# Substitutions in an antibody against a cyclophilin-like protein

The target is a cyclophilin-like domain-containing protein from Coriobacteriia. The site spans strands, loops and a little helix, mixing charged side chains with aromatic rings, prolines and glycines.

Target sequence: MTTIKLVFGNTEVFAQPNDSQTAKAFAEKLPVTIPVGGTGIDFCGRMPFALPYDEADVHSGWVNGDVNYNPHGGWFAVLYGDEEHSGRYGDQVVMGRIEGSELAKVQSLDGDFDLRIELA

Starting antibody Fv: VH: QVQLVQSGAEVKKPGSSVKVSCKASGYDFIYDWISWVRQAPGQGLEWIGGIFPLNGKANYNAKFQGRVTITVDKSTTTAYMELSSLRSEDTAVYFCARNDHLHSPHELRVWGQGTTVTVSS VL: DIQMTQSPSSLSASVGDRVTITCKASQSVYGYVAWYQQKPGKAPKFLIYAASTRASGVPDRFSGSGSGTDFTLTISSLQPEDFATYFCQQDYRRSSTFGQGTKLEIK

Predicted complex (target, then binder):
């Protein structure tokens, strides 16, 4: 069972990747550092590489806890807020999900990070 | 159509403050970043900061941290940029701009007309 | 901060010429560079993003290329309306920065 560790400064957050080709390709690129900024509903940053994806997996909206790739904009995102209004935002490919007990850690964070992402 | 309409030109004395408004229309205001960029006469573009109107979270260029405040009024779909302790070097055209993508405050696709701020004695 | 350095600072060219403007980043920005066109007295116009993708309505004589630290804007056949100042911008770091600009004058 593969687990991804997201390191926001001194805070470690654990996520489970899914079985998509996108998630598998992302795992092969780890470890990686992505500069992310908090928007108040996610932490997002530019993906330093492209990932393969199925167009059928590209959708609108998220569930809080999703770890997503935005293939058309080149974004990595950790979504943690406002899921009930998220349907207006497209370009989402789910790569994984923050473990349930870990979501509150992300929701308590603010600011910008050089986010280190690695296999745990 | 998406429009950003800014307040009129300002002439200010050194040491004072200026507050520029940016009225947005034609899109769902609270879900897109509004950014502020300035351009001194004969100079390039300089990003000042941006705000996400949903929750009022503002990010600033460190050069301006402590002198600039960016705010929004959701009810009037208007963004504001206030710059304090003005100096002659703050003489510039100030633009607001919007991106139609959640994550990026920096791909500035739609621009306001600009507001000229002149700081002189 | 990532510095963006444009070359040349200015140039003059004739209608029909191929024009190349370069932009160099102080560290890798991968492919996250945008280009803007600004005419005198006007707000900048969004021209190219992701190094090479034209924004809607931009004529195909404008093209962008590059990755890592070295980026190029090319106008394949210069038109009289292309007289303007051009700015590159990195959008890789949240502390986004612009190049100093390149003024293009038409003879």

All structures and binding effects here are computed rather than measured, and may be mistaken. Residues are numbered sequentially along each chain.

## Light-chain Y30G

Is the Y30G mutant predicted to be a stronger or weaker binder than the starting design?

Weaker. Tyr30 in CDR-L1 rests against the target's loop residue Pro48, while glycine makes no lasting contact. Aromatic rings pair well with proline, and a new salt bridge from light-chain Arg94 to target Asp112 apparently cannot compensate. Tyr30 stays.

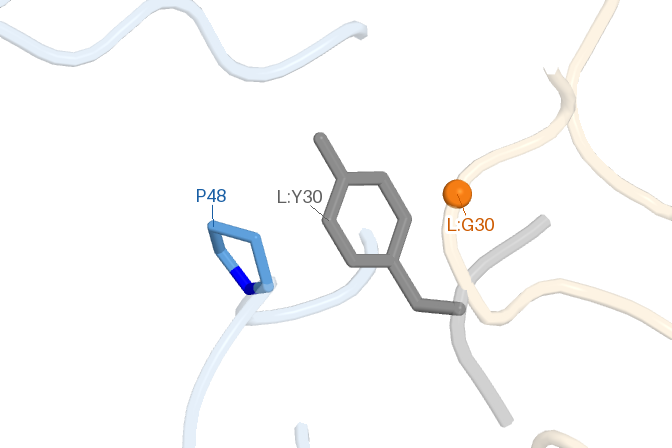
Light-chain Y30G beside target Pro48, with the old side chain gray, the new one orange and target residues blue. In every panel, a dashed line is a polar contact in that particular model; a bond that most other predictions lack is treated as absent in the text.

## Heavy-chain L54K

Is the predicted effect of L54K on affinity positive, negative, or null?

Positive. Leu54 in CDR-H2 only grazes target Ile41 and Asp82. Lysine lies against the target's Asp82 and His85 and forms a salt bridge with the aspartate. A positive charge probably suits this acidic spot better than a hydrocarbon does. This mutant becomes the best design so far.

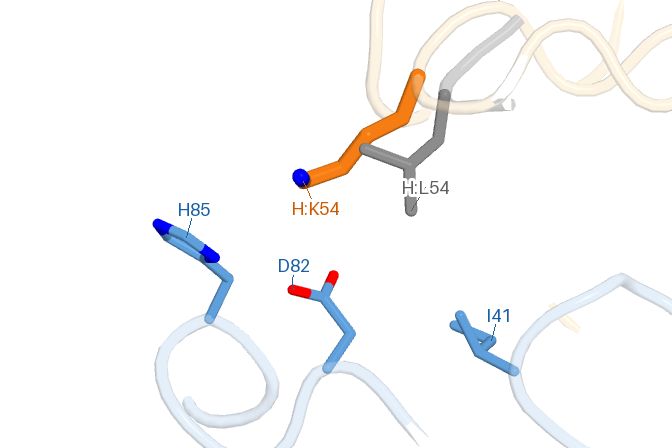
Heavy-chain L54K with target Ile41, Asp82 and His85.

## Light-chain R94W

A quick check on R94W: is the prediction a gain, a loss, or a wash?

A gain. Arg94 in CDR-L3 touches target Gly37 and Asp112. Tryptophan covers the target's Val36, Gly37, Thr39 and Cys44, and hydrogen-bonds to the Cys44 backbone. Its broad ring plausibly fits the strand surface that glycine leaves open. R94W is carried forward with L54K.

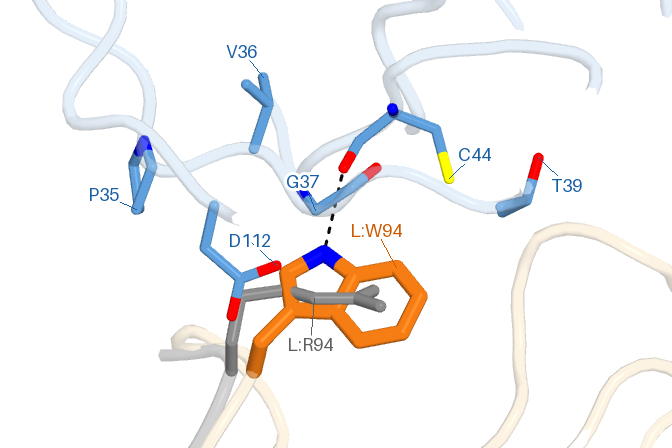
Light-chain R94W with target Val36, Gly37, Thr39, Cys44 and Asp112.

## Light-chain Y30G on the updated design

With those substitutions in place, is the Y30G mutant expected to bind more strongly or more weakly than the best design so far?

More weakly. The contact with target Pro48 again disappears with the ring, suggesting that its value is independent of the other substitutions. Tyr30 is retained.

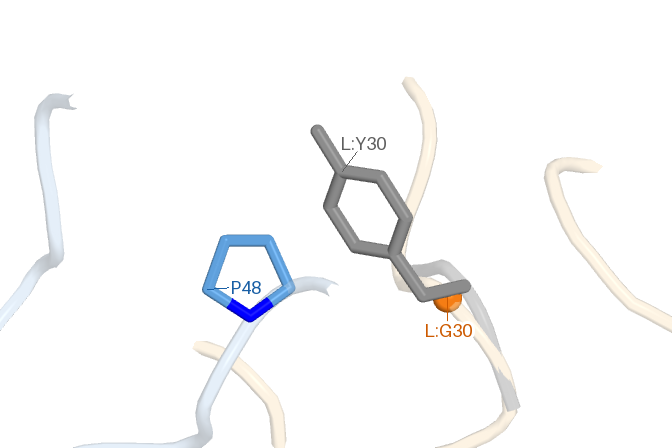
Light-chain Y30G next to target Pro48.

## Heavy-chain H103F

Does H103F have a positive, negative, or null effect on computed affinity?

Null. His103 in CDR-H3 hydrogen-bonds to target Asp42 and Asn70 and sits against Cys44 and Trp75. Phenylalanine touches all of these plus target Leu79, and its backbone bonds to Trp75. Added packing may offset the loss of histidine's hydrogen bonds and of a contact between heavy-chain Tyr31 and target Tyr89. His103 stays.

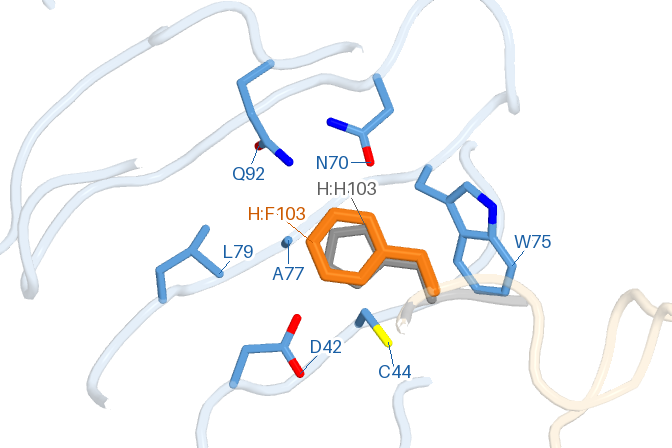
Heavy-chain H103F among target Asp42, Cys44, Asn70, Trp75 and Leu79.

## Heavy-chain N55T

Is N55T a predicted gain, loss, or wash?

A gain. Both residues at this CDR-H2 position hydrogen-bond to the backbone of target Thr39, but threonine also nestles against Gly40. Heavy-chain Phe52, Lys57 and His101 pick up contacts with target Tyr89, Gly38 and Trp75, respectively. The compact, branched side chain may let the loops settle closer. N55T joins the best design so far.

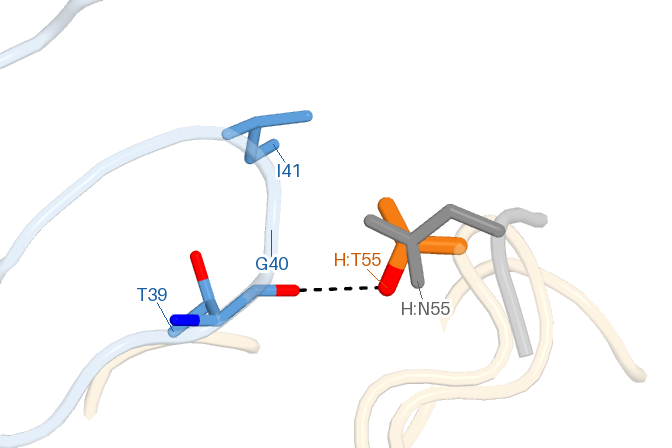
Heavy-chain N55T with target Thr39, Gly40 and Ile41.

## Light-chain Y92N

Is the Y92N mutant modelled as a stronger or weaker binder than the best design so far?

Weaker. Tyr92 in CDR-L3 lies across the target's strand residues Pro35 and Arg46, whereas asparagine finds no stable partner, probably because it lacks the ring's reach. Target Trp75 also trades its contact with heavy-chain His101 for a hydrogen bond with heavy-chain Ser104. The substitution is dropped.

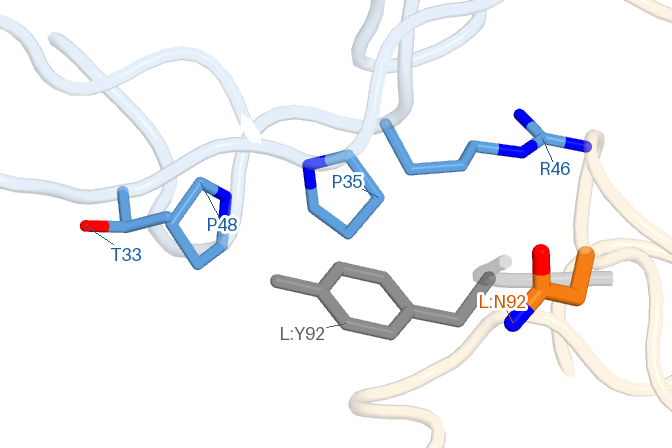
Light-chain Y92N with target Thr33, Pro35, Arg46 and Pro48.

## Heavy-chain Y31W

Is the expected effect of Y31W on affinity positive, negative, or null?

Negative. Tyr31 in CDR-H1 leans on the target's helical Arg88 and Tyr89. Tryptophan keeps both, adding target His85 and a hydrogen bond from its own backbone to Tyr89. Heavy-chain Ser104 and light-chain Tyr32 also gain contacts.

However, heavy-chain Phe52, Lys54 and His101 lose their packing against target Tyr89, Asp82 and Trp75, respectively. The larger ring may unsettle the surrounding interface. Tyr31 stays.

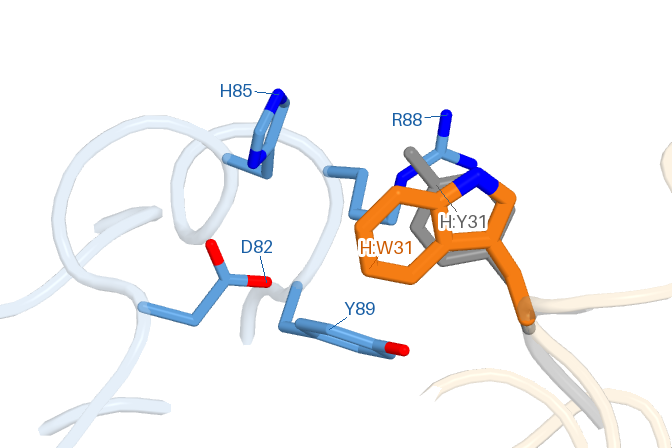
Heavy-chain Y31W with target Asp82, His85, Arg88 and Tyr89.

## Heavy-chain S104Q

What is the prediction for S104Q: gain, loss, or wash?

A wash. Ser104 in CDR-H3 just brushes target Arg46, while glutamine reaches target Trp75. That contact may be too modest to repay the cost of ordering a longer side chain. Serine is kept.

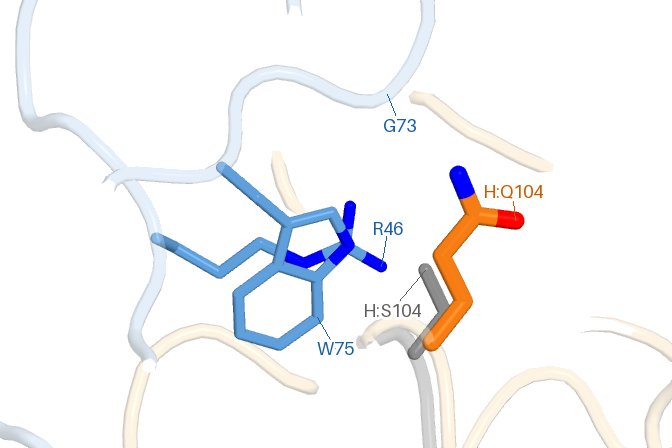
Heavy-chain S104Q with target Arg46, Gly73 and Trp75.

## Heavy-chain H101N

Is the H101N mutant predicted to bind more strongly or more weakly than the best design so far?

Neither; they are about on par. His101 in CDR-H3 touches target Trp75 and hydrogen-bonds to the Tyr89 backbone, and asparagine holds neither contact. These interactions seem to contribute little overall. His101 remains.

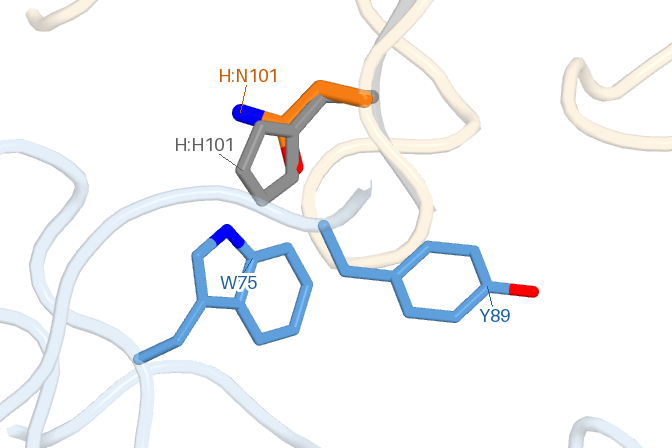
Heavy-chain H101N with target Trp75 and Tyr89.

## Light-chain Y92S

Is the modelled effect of Y92S on affinity positive, negative, or null?

Negative. Serine gives up tyrosine's contact with target Pro35 and scarcely reaches Arg46, while light-chain Arg93 loses its salt bridge to target Asp114. Target Trp75 gains contacts with heavy-chain His103, Ser104 and Pro105 but loses heavy-chain His101. As with asparagine, the missing ring is the likely cause, and Tyr92 stays.

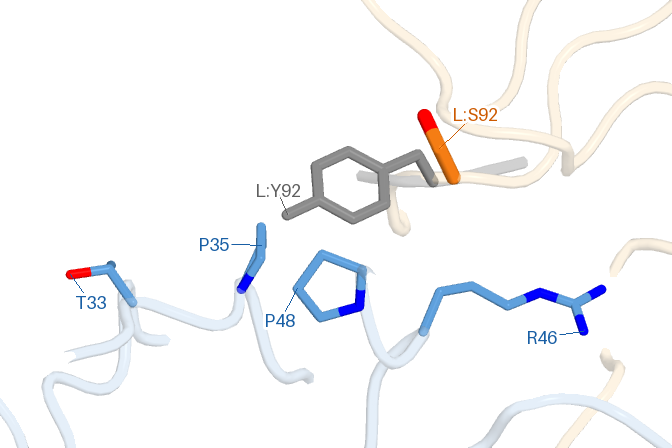
Light-chain Y92S with target Thr33, Pro35, Arg46 and Pro48.

## Light-chain W94S

Does W94S come out as a computed gain, loss, or wash?

A loss. Serine hydrogen-bonds to target Asp112 but uncovers Val36 and Gly37, and packing by heavy-chain Lys54 and His101 also diminishes. Both serine and arginine reach Asp112 yet trail tryptophan, suggesting that covering the strand matters more. Trp94 is kept.

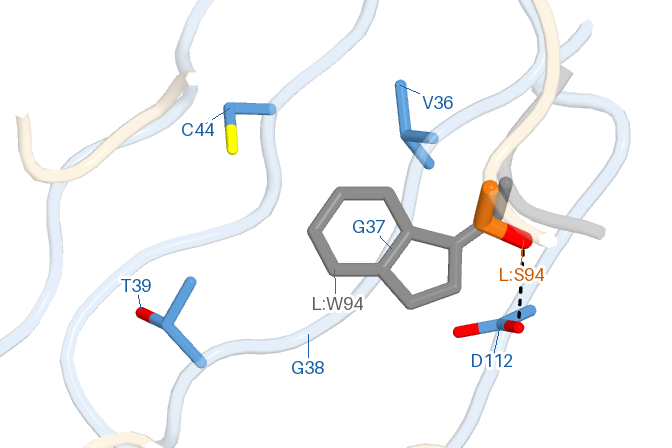
Light-chain W94S with target Val36, Gly37 and Asp112.

## Heavy-chain W33L

Is the W33L mutant expected to be a stronger or weaker binder than the best design so far?

Neither; it is roughly level. Trp33 in CDR-H1 meets target Thr39, and leucine has no persistent contact. Other heavy-chain residues also engage Thr39, which may make this ring dispensable. The substitution is not adopted.

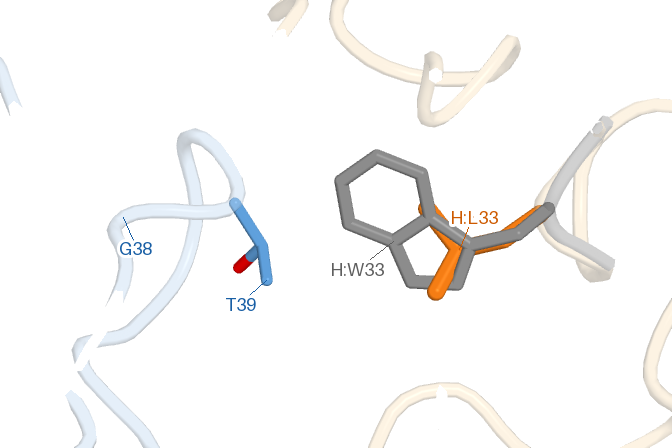
Heavy-chain W33L with target Gly38 and Thr39.

## Heavy-chain K57N

Is K57N positive, negative, or null for predicted affinity?

Null. Lys57 in CDR-H2 runs along target Gly38, Thr39 and Gly40 and forms a salt bridge with Asp110. Asparagine stays against Thr39 and Gly40 and hydrogen-bonds to the Gly38 backbone. That bond may balance losing both the bridge and the contact of heavy-chain His101 with target Trp75. Lys57 remains.

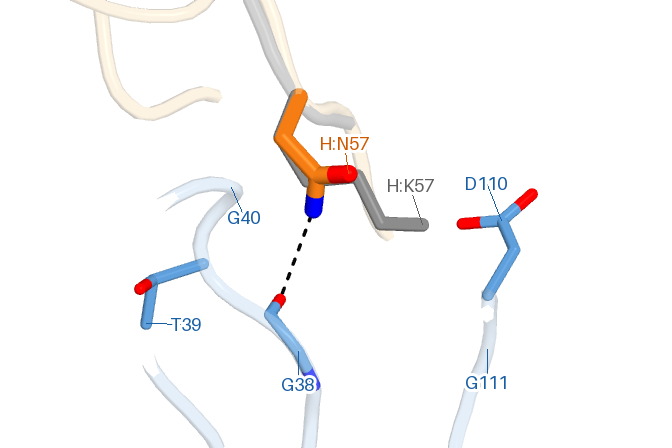
Heavy-chain K57N with target Gly38, Thr39, Gly40 and Asp110.

## Heavy-chain E107Q

A quick check on E107Q: predicted gain, loss, or wash?

A wash. Glu107 in CDR-H3 forms a salt bridge with target Arg46, which neutral glutamine only skims. Light-chain Asp91 also pairs with that arginine, perhaps making the glutamate's charge redundant. Glu107 stays.

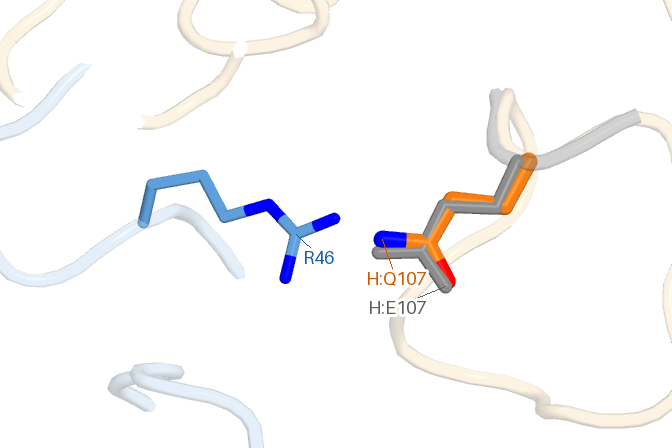
Heavy-chain E107Q with target Arg46.

## Heavy-chain L54K and N55T with light-chain R94W

The best design overall carries these three substitutions. It is predicted to bind far better than the starting antibody, and its interface is modelled with confidence.

Final sequence: VH: QVQLVQSGAEVKKPGSSVKVSCKASGYDFIYDWISWVRQAPGQGLEWIGGIFPKTGKANYNAKFQGRVTITVDKSTTTAYMELSSLRSEDTAVYFCARNDHLHSPHELRVWGQGTTVTVSS VL: DIQMTQSPSSLSASVGDRVTITCKASQSVYGYVAWYQQKPGKAPKFLIYAASTRASGVPDRFSGSGSGTDFTLTISSLQPEDFATYFCQQDYRWSSTFGQGTKLEIK

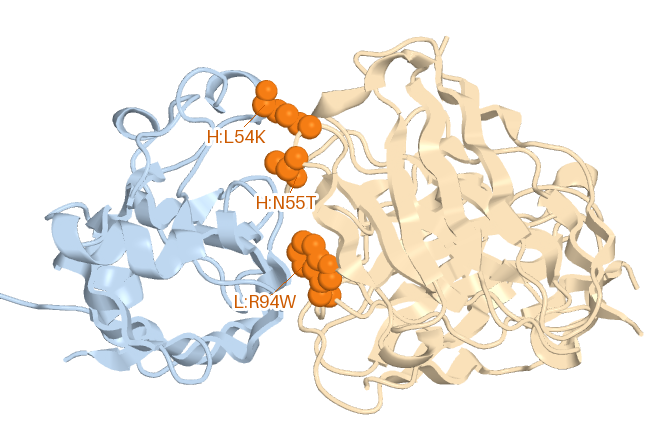
The final complex, with the target pale blue, the antibody pale orange, and the side chains from heavy-chain L54K and N55T and light-chain R94W as orange spheres.

What does this target want from a binder?

The predictions favor light-chain aromatic rings: Tyr30 on target Pro48, Tyr92 across target Pro35 and Arg46, and Trp94 over target Val36 and Gly37. On the heavy chain, they favor a positive Lys54 beside target Asp82 and a compact, hydrogen-bonding Thr55 against target Thr39 and Gly40. Heavy-chain positions 33, 57, 101, 103, 104 and 107 each tolerate the substitution tried, without predicted benefit.

The predictions argue against replacing those light-chain rings with glycine or small polar residues, and against enlarging heavy-chain Tyr31 to tryptophan, where new local contacts come with lost packing elsewhere.